# Questions and Answers on a Minibinder for a NUDIX Hydrolase

The target is a NUDIX hydrolase from Bacillales.

Target sequence: MEPKWLDWAKQLQSIAQAGLTYSKDVYDLERFEIIRNISVDILAHYTSMDRPVIKDLFAGETGYATPKVDIRAVVFKDDKILMVRENTDGNWALPGGWADIGHTPSEVAVKEVKEESGFNVNPIKVLAVTDKKCHPHPPSAFHVYKIFIQCEIIGGVPAKGIETSEVKFFAENELPTLSTARNTKSQIEMAFKYLKNPHEAVYFD
Starting binder sequence: MSEERKRLIREIQKLQRMLYELRDGDDEEDVVYRILADAYLDKIKRTKSDEDAEKASKLYEKALRKKIAKLKRKRRERQ

Modelled complex:
């Protein structure tokens, strides 16, 4: 569960970002900058990390703040699910990443599978749309919506990507340690439910 | 992606892996480092110039190495 101080910091940051984008009054801009600095100071209170680094990483965006969109690809072969081993924590995740401007969710899924696992796939259907805060993910700097897209293999050979060290298929009863920032156990179990019951309605929060 | 950008990503990922392996629970400081990791990697991938990416990487690397050294000291003191 996400701590309240982080939730408050994220809310203040998003409000300040929007205010700095749309306000034209110089005194309102000064007030929104103070709010942005407070959001950064909440994070800075807990660490010796340099404040400019925190501000750049946490509060460096412009424009109206919206949740970020994460795309996860669900790929089966012989009733096993495709996973990749993340370099950052050594644990296993569905191929995926942030949705890029200029790409549809299905295009992102195809791209991420190719880049992270070497496989070429066709997108089939959306399985789920979740809000990261509704599931037992570790705390995050961002508010995130996750879209799980089932894809089928049409070619390619297994190949690791820049951010991954291994590519492997796992049976449902032999799941590895998961990178829970990317996917929870219940989300992987949901994916196998769709394998067994392909007409199951899309899950959403 | 340039070879220089790939090198920066790999180096930071090594440090993040060390931080993950040395982590000691739900300390607020650990939360801050963990939540900024994704923001950092996203920024490095999206930064247009290799020079700007290297500048940002040096600052974040310094912060990570400092935290890793702190955690290693704590682990030794518990032995």

Nothing described here has been made or tested in a laboratory: the structures are computed, and every effect on binding is a prediction.

## 1. Y20F and E29F

Q: How is the thermodynamic favourability of binding affected by Y20F and E29F together?

A: It is predicted to go down, by a large margin, so the starting design remains the running best. Tyr20, on the binder's first helix, rests against target Asp89 and hydrogen-bonds to target Asn91. Phe20 keeps the first contact and loses the hydrogen bond. Glu29, on the second helix, packs on target Tyr46 and Thr47, and hydrogen-bonds to Thr47 and to the backbone of Ser48. Phe29 has no steady contact with the target. A new salt bridge from binder Lys66 to target Asp50 does not rescue the pair. A likely reason is that phenylalanine cannot replace the lost polar interactions, though the two substitutions are not separated here.

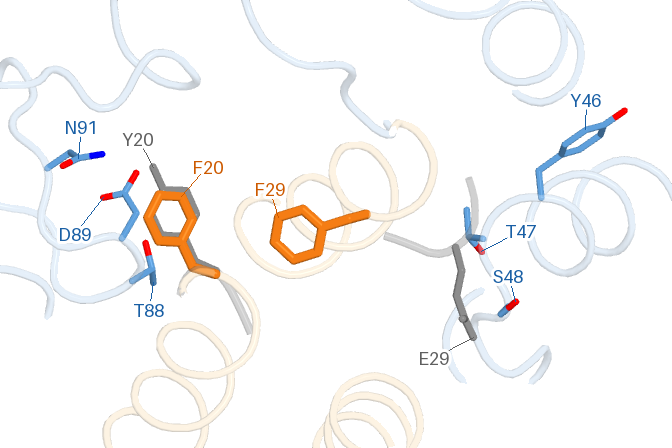
Close-up of Y20F and E29F, with the old side chains gray, the new ones orange and target residues including Tyr46, Thr47, Ser48, Asp89 and Asn91 blue. These views use one predicted model apiece and draw its polar contacts as dashes; the text goes by what most predictions agree on, which may be fewer bonds.

## 2. Q13M, V32M and A39L

Q: If you tried Q13M, V32M and A39L in the binder, what outcome for binding would you anticipate?

A: A decline, and a large one, is predicted; the running best is unchanged. In that design, Gln13 on the first helix hydrogen-bonds to target Asn87 and also touches Thr88 and Glu163. On the second helix, Val32 packs on target Trp5, Leu43 and Thr47, while Ala39 sits against Leu57. With all three substitutions, the model no longer settles on a trustworthy placement of the binder, so there are no new contacts to interpret. All three new side chains are hydrophobic, and two are larger than those they replace, but the result cannot be pinned on any one of them.

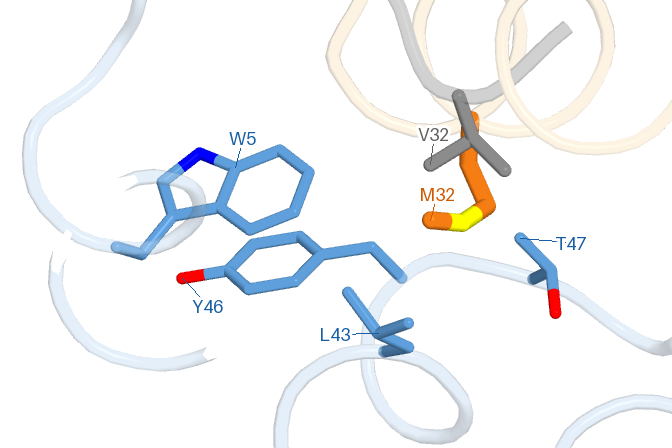
Close-up of V32M, with target residues Trp5, Leu43, Tyr46 and Thr47.

## 3. Q13Y, R17K and R46T

Q: Does the variant carrying Q13Y, R17K and R46T lose affinity for the target?

A: Yes, a large loss of affinity is predicted, and the running best stays as it was. Gln13 is the first-helix residue that hydrogen-bonds to target Asn87. Arg17, one turn further along, hydrogen-bonds to the backbone of Asn87 and packs on Thr88, Asp89 and Gly90, despite lying near the like-charged Arg85. Arg46, at the far end of the second helix, forms a salt bridge with target Asp100. The altered binder has no reliable predicted placement, so the fate of these contacts is unknown. Threonine is uncharged and cannot keep the salt bridge, which may contribute, but the three substitutions were made together.

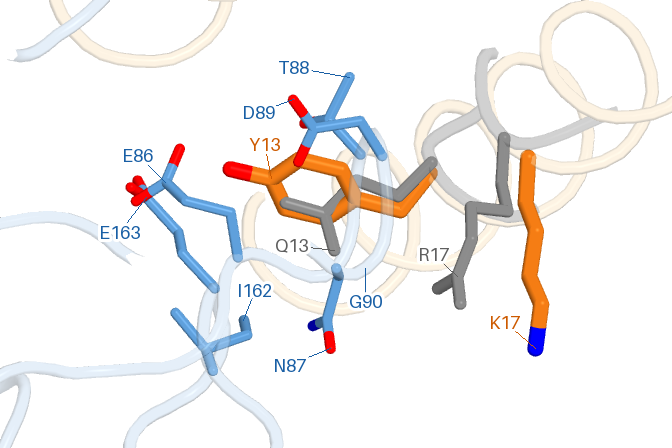
Close-up of Q13Y and R17K, with target residues including Asn87, Thr88, Asp89, Gly90 and Glu163.

## 4. Y60W

Q: If Y60W went into the binder, would the complex with the target be more or less stable?

A: More stable, according to the prediction, by a plain margin. Y60W is carried forward in the new running best. Residue 60 is on the third helix, where Tyr60 packs on target Val53 and Leu57. Trp60 keeps Leu57 and exchanges Val53 for Met49. Some contacts elsewhere disappear, including those of binder Gln13 and Gln16 with target Thr88. The larger aromatic surface of tryptophan may suit these hydrophobic neighbors, but the number of contacts does not grow, so this is only a tentative explanation.

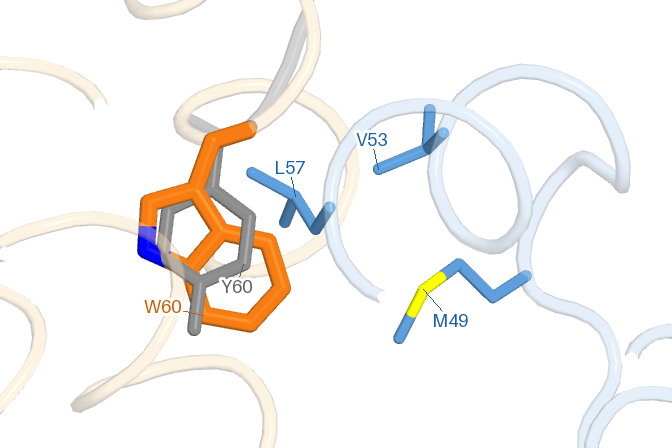
Close-up of Y60W, with target residues Met49, Val53 and Leu57.

## 5. Q13M, I35S and T47Y

Q: Can you tell me whether Q13M, I35S and T47Y together improve or worsen binding to the target?

A: They are predicted to improve it, by a plain margin, and all three join Y60W in the running best. Met13 gives up the hydrogen bond to target Asn87 but packs on Asn87, Thr88, Ile162 and Glu163. On the second helix, Ile35 packs on target Leu6, Pro139, Ser140 and Ala141; Ser35 keeps only Ser140, and its side chain hydrogen-bonds to the backbone of Ala141. In the loop after that helix, Thr47 has no steady contact, whereas Tyr47 hydrogen-bonds to target Asp56. The new polar contacts at 35 and 47, and the broader packing at 13, could all help, but the gain belongs to the set.

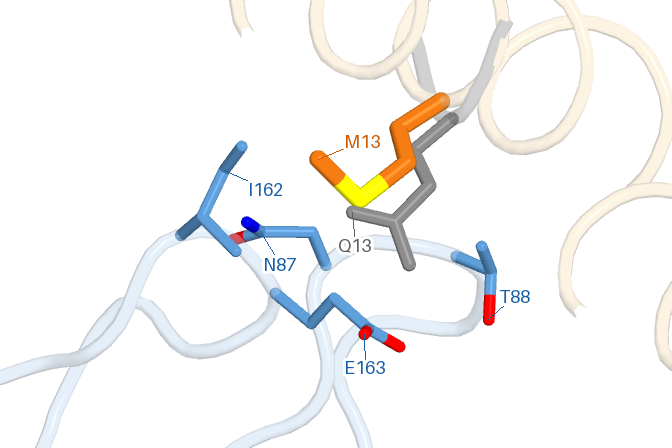
Close-up of Q13M, with target residues Asn87, Thr88, Ile162 and Glu163.

## 6. A39L and R78E

Q: How is the thermodynamic favourability of binding affected by A39L and R78E?

A: It is predicted to go down sharply, so neither substitution is kept. In the running best, Ala39 on the second helix packs on target Leu57, Trp98 and Phe142. Leu39 keeps the two aromatic residues but leaves Leu57 for Lys68. Nearby, binder Tyr40 loses its hydrogen bond to target Asp56, while binder Lys43 gains a salt bridge with that same residue. Residue 78, near the end of the third helix, has no steady target contact before or after. Leucine's extra bulk may disturb this part of the interface, but the contribution of the charge reversal at 78 remains open.

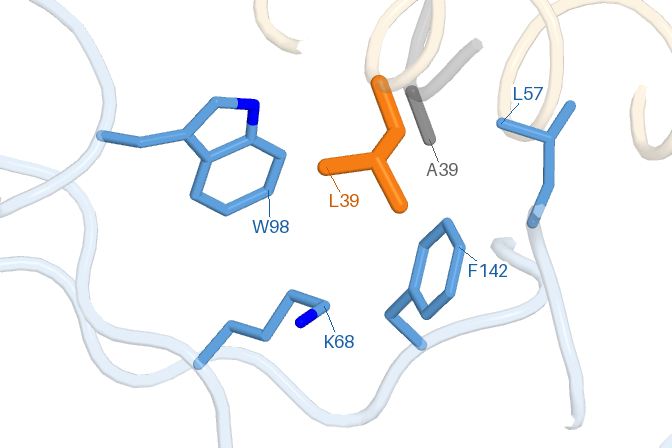
Close-up of A39L, with target residues Leu57, Lys68, Trp98 and Phe142.

## 7. M1V, A63K and K70T

Q: If you tried M1V, A63K and K70T in the binder, what outcome for binding would you anticipate?

A: A large decline is predicted, and the running best holds. On the third helix, Ala63 packs on target Asp50; Lys63 does too, and adds a salt bridge with it, as opposite charges allow. The other two positions are marginal: Met1 only grazes target Ile162 and Lys70 only grazes Ser48, and their replacements have no steady contact. Elsewhere, binder Tyr20 loses its hydrogen bond to target Asn91. The contacts do not account for so large a drop, but they do show that gaining a salt bridge is no guarantee of better predicted binding.

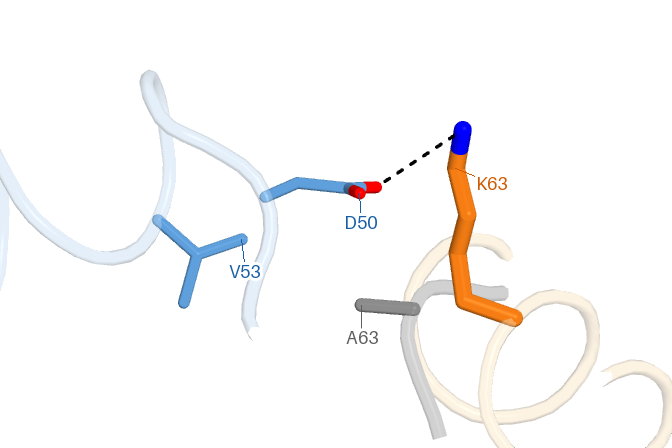
Close-up of A63K, with target residues Asp50 and Val53.

## 8. A39L

Q: Does the A39L variant lose affinity for the target?

A: Yes, affinity is predicted to be lost, by a plain margin, and Ala39 stays in the running best. Leu39 still packs on target Trp98 and Phe142 but no longer on Leu57. Binder Lys43, one turn along the same helix, loses its hydrogen bonds to the backbone of target Leu57 and Ala59. With no other substitution present, the decline belongs to A39L. The probable reason is size: the small alanine fits close to the target, and a bulkier side chain seems to upset its surroundings.

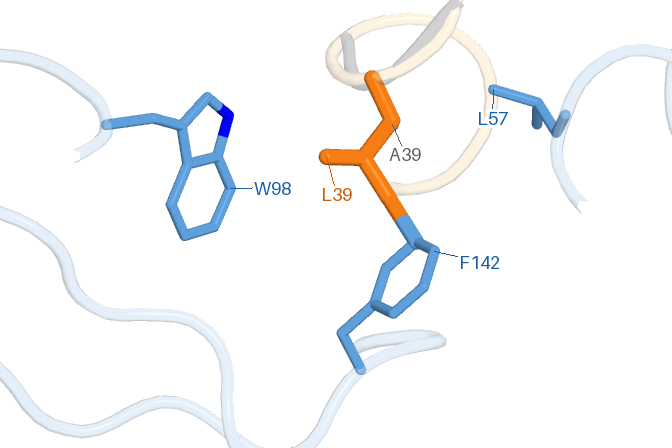
Close-up of A39L, with target residues Leu57, Trp98 and Phe142.

## 9. Y33F and A39L

Q: If Y33F and A39L went into the binder, would the complex with the target be more or less stable?

A: Much less stable, by prediction, and the running best is unchanged. Tyr33, on the second helix, packs on target Thr47 and Met49, and Phe33 does the same. Leu39 this time keeps Leu57 and Phe142 but exchanges Trp98 for Lys68. Binder Arg46 also loses its hydrogen bond to the backbone of Trp98. A39L is already unfavorable by itself, again plausibly because of its bulk, and the pair falls further than that single substitution did.

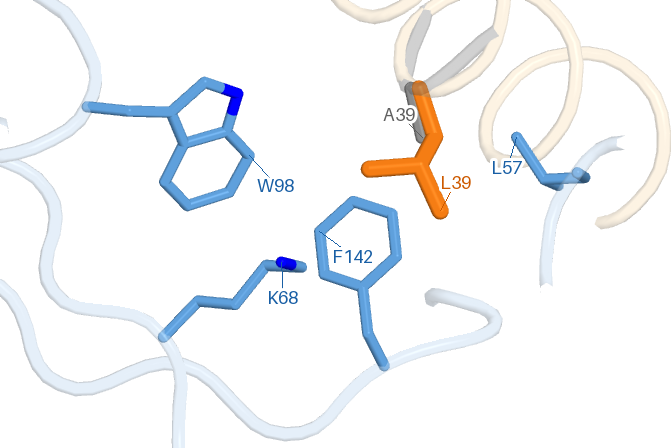
Close-up of A39L, with target residues Leu57, Lys68, Trp98 and Phe142.

## 10. R23K and Y33F

Q: Can you tell me whether R23K and Y33F improve or worsen binding to the target?

A: They are predicted to worsen it, by a plain margin, and the running best stays. Residue 23, in the loop between the first two helices, has no steady target contact as arginine or as lysine, and the positive charge is conserved. Phe33 retains the packing of Tyr33 on target Thr47 and Met49. The visible change is at binder Lys43, which gives up hydrogen bonds to the backbone of target Leu57 and Ala59 and gains a salt bridge with Asp56. That rearrangement may matter, but the direct contacts of the substituted residues do not explain the decline.

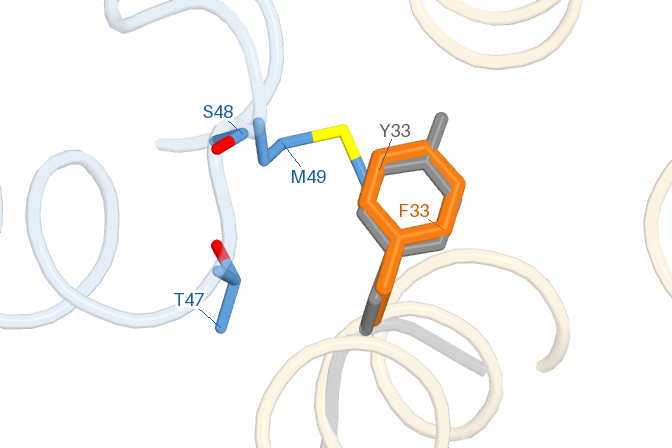
Close-up of Y33F, with target residues Thr47, Ser48 and Met49.

## 11. V32M

Q: How is the thermodynamic favourability of binding affected by V32M?

A: It is predicted to go down, by a plain margin, so Val32 is retained. This second-helix residue packs on target Trp5, Leu6, Thr47 and Pro139, and Met32 touches the same four. Around it, binder Val31 loses its packing on target Pro138 and Pro139, while binder Glu29 gains a hydrogen bond to Ser48. Methionine is longer and more flexible than valine, so it may fit this hydrophobic site less neatly, but its own list of contacts does not show why.

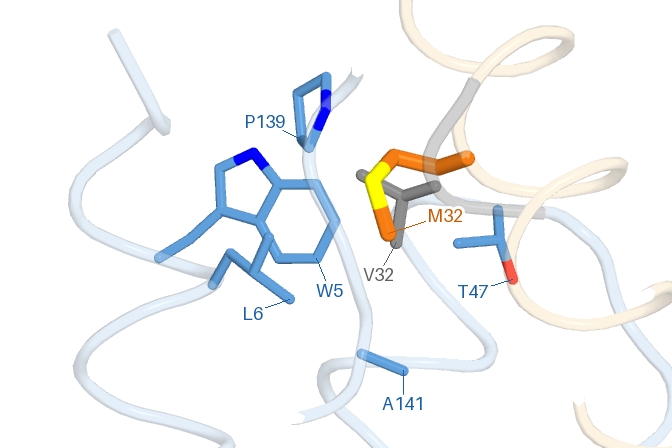
Close-up of V32M, with target residues Trp5, Leu6, Thr47, Pro139 and Ala141.

## 12. Y33F

Q: If you tried Y33F in the binder, what outcome for binding would you anticipate?

A: A plain decline is predicted, and the running best keeps Tyr33. Phe33 again packs on target Thr47 and Met49, just as tyrosine does. Lys43 once more exchanges its hydrogen bonds to the backbone of Leu57 and Ala59 for a salt bridge with Asp56. The only chemical difference is the lost hydroxyl, which has no recorded hydrogen bond to the target, so the contacts at this position leave the result unexplained. In this background, Y33F is enough to lower predicted binding without R23K.

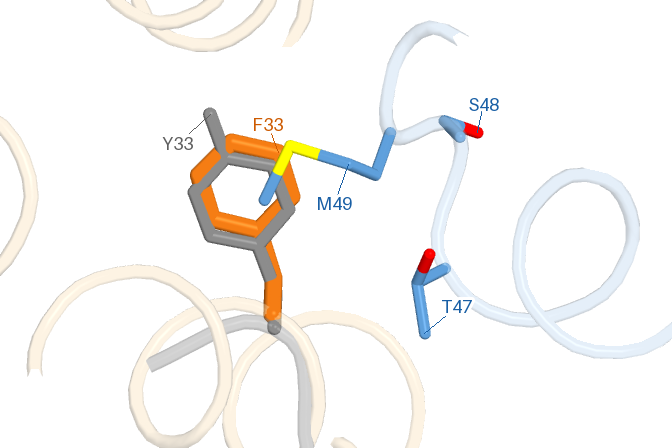
Close-up of Y33F, with target residues Thr47, Ser48 and Met49.

## 13. E29Q and R46Y

Q: Does the variant with E29Q and R46Y lose affinity for the target?

A: Yes, a large loss is predicted, and neither substitution is carried forward. Gln29 still packs on target Tyr46 and adds a hydrogen bond to its backbone. At the end of the second helix, Arg46 has a salt bridge with target Asp100 and a hydrogen bond to the backbone of Trp98; Tyr46 of the binder has only a hydrogen bond to Asp100. Binder Tyr40 also loses its hydrogen bond to target Asp56. Replacing a charged partner of Asp100 with a neutral one is a plausible cause, but E29Q cannot be cleared of blame.

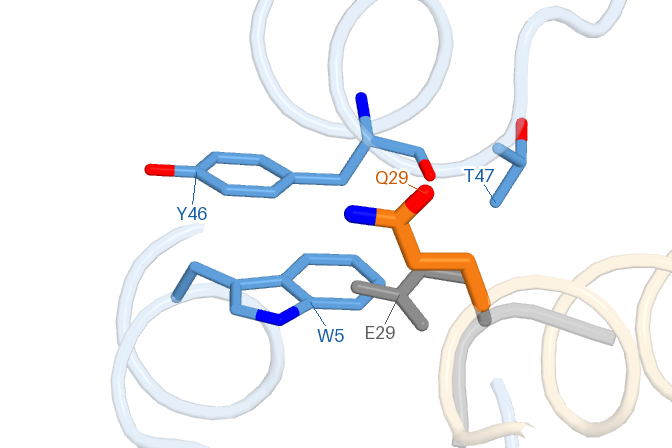
Close-up of E29Q, with target residues Trp5, Tyr46 and Thr47.

## 14. Y33F and W60L

Q: If Y33F and W60L went into the binder, would the complex with the target be more or less stable?

A: More stable, by a plain predicted margin, and both substitutions enter the running best. Phe33 packs on target Thr47, Ser48 and Met49, one residue more than Tyr33. On the third helix, Trp60 packs on Met49 and Val53, whereas Leu60 only grazes Val53. Binder Asp42 gains a hydrogen bond to target Trp98. Since Y33F alone is unfavorable beside Trp60, W60L appears to be what turns the result around, at least beside Phe33. A smaller side chain at 60 may give its neighbors room, but its own contacts shrink and do not explain the gain.

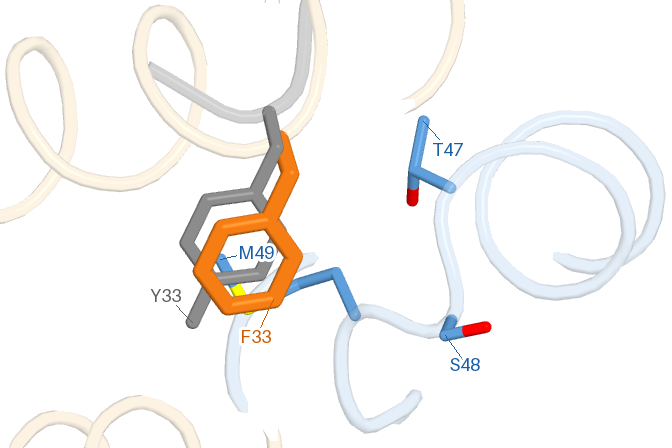
Close-up of Y33F, with target residues Thr47, Ser48 and Met49.

## 15. K43L and A63L

Q: Can you tell me whether K43L and A63L improve or worsen binding to the target?

A: They are predicted to worsen it by a large margin, so the running best is unchanged. Lys43, on the second helix, packs on target Leu57 and hydrogen-bonds to the backbone of Asp56, Leu57 and Ala59. Leu43 packs on Asp56 and Leu57 but has none of those hydrogen bonds. Leu63, like Ala63, packs on target Asp50. Binder Tyr47 also loses its hydrogen bond to Asp56. Leucine's inability to hydrogen-bond through its side chain is a likely factor, although A63L may share responsibility.

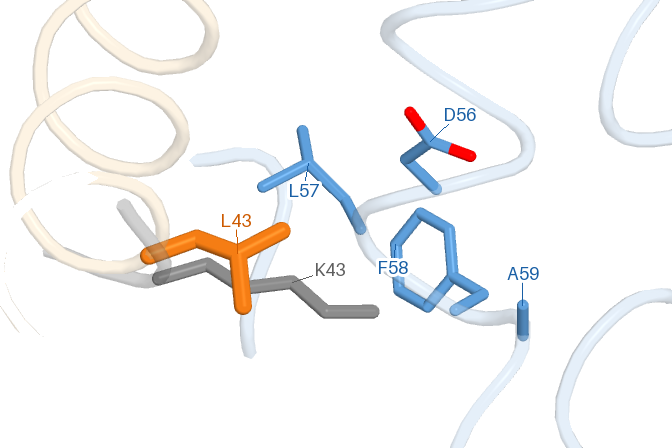
Close-up of K43L, with target residues Asp56, Leu57, Phe58 and Ala59.

## 16. S35V and K62S

Q: How is the thermodynamic favourability of binding affected by S35V and K62S?

A: It is predicted to go down, by a plain margin, and the running best stands. Ser35 packs on target Ser140 and hydrogen-bonds to the backbone of Ala141. Val35 packs more widely, on Pro139, Ser140 and Ala141, but loses the hydrogen bond. On the third helix, Lys62 only grazes target Asp50, and Ser62 has no steady contact. The lost hydrogen bond may outweigh the added hydrophobic packing, though K62S was changed at the same time.

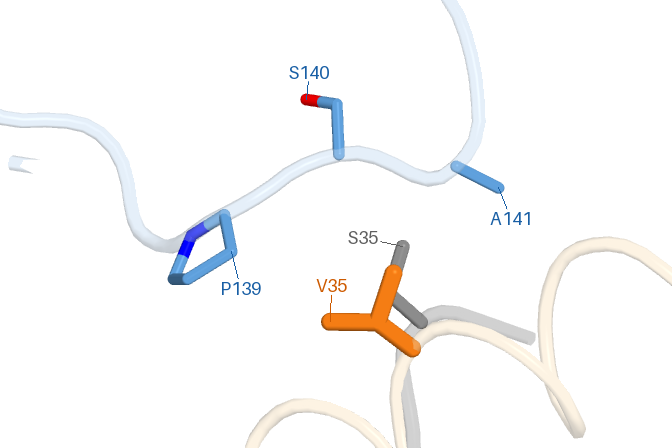
Close-up of S35V, with target residues Pro139, Ser140 and Ala141.

## The overall best design

The overall best is the design from round 14. It differs from the start by Q13M, Y33F, I35S, T47Y and Y60L, the last reached through tryptophan, and its predicted binding is far better than the starting design's.

Final binder sequence: MSEERKRLIREIMKLQRMLYELRDGDDEEDVVFRSLADAYLDKIKRYKSDEDAEKASKLLEKALRKKIAKLKRKRRERQ

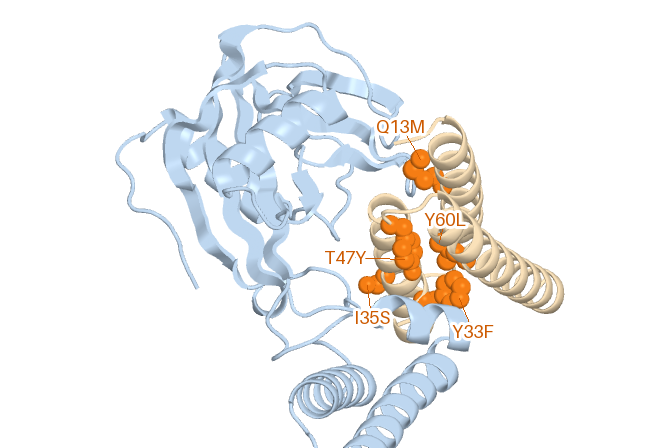
The whole final complex, with the target pale blue, the binder pale orange and the side chains that differ from the start shown as orange spheres.

## What this target wants from a binder

The predictions favor a second helix that carries most of the interface, supported by the first and third. Near target Trp5, Leu6 and Thr47, position 32 favors valine over the longer methionine. Position 39, beside Leu57 and Phe142, favors small alanine; leucine lowers predicted binding alone and in every combination tried.

Polar and charged groups matter at the edges. Lys43 reaches the target backbone from Asp56 to Ala59, and Arg46 pairs with Asp100; replacements at either position appear only in combinations that fare much worse. Ser35, hydrogen-bonded to the backbone of Ala141, and Tyr47, hydrogen-bonded to Asp56, both arrived in a favorable set, so their separate worth is less certain. Tyr20 and Glu29 are best kept, with similar caution.

On the first helix, methionine at 13 suits the surface around Asn87, Thr88 and Glu163 in the final design, although it also appeared in a failed combination. Positions 33 and 60 should be considered together: phenylalanine at 33 is unfavorable beside Trp60 but part of an improvement beside Leu60.

The predictions advise against adding bulk at 39, giving up the charged or hydrogen-bonding groups at 43 and 46, and assuming that an extra contact, even a salt bridge, must strengthen binding.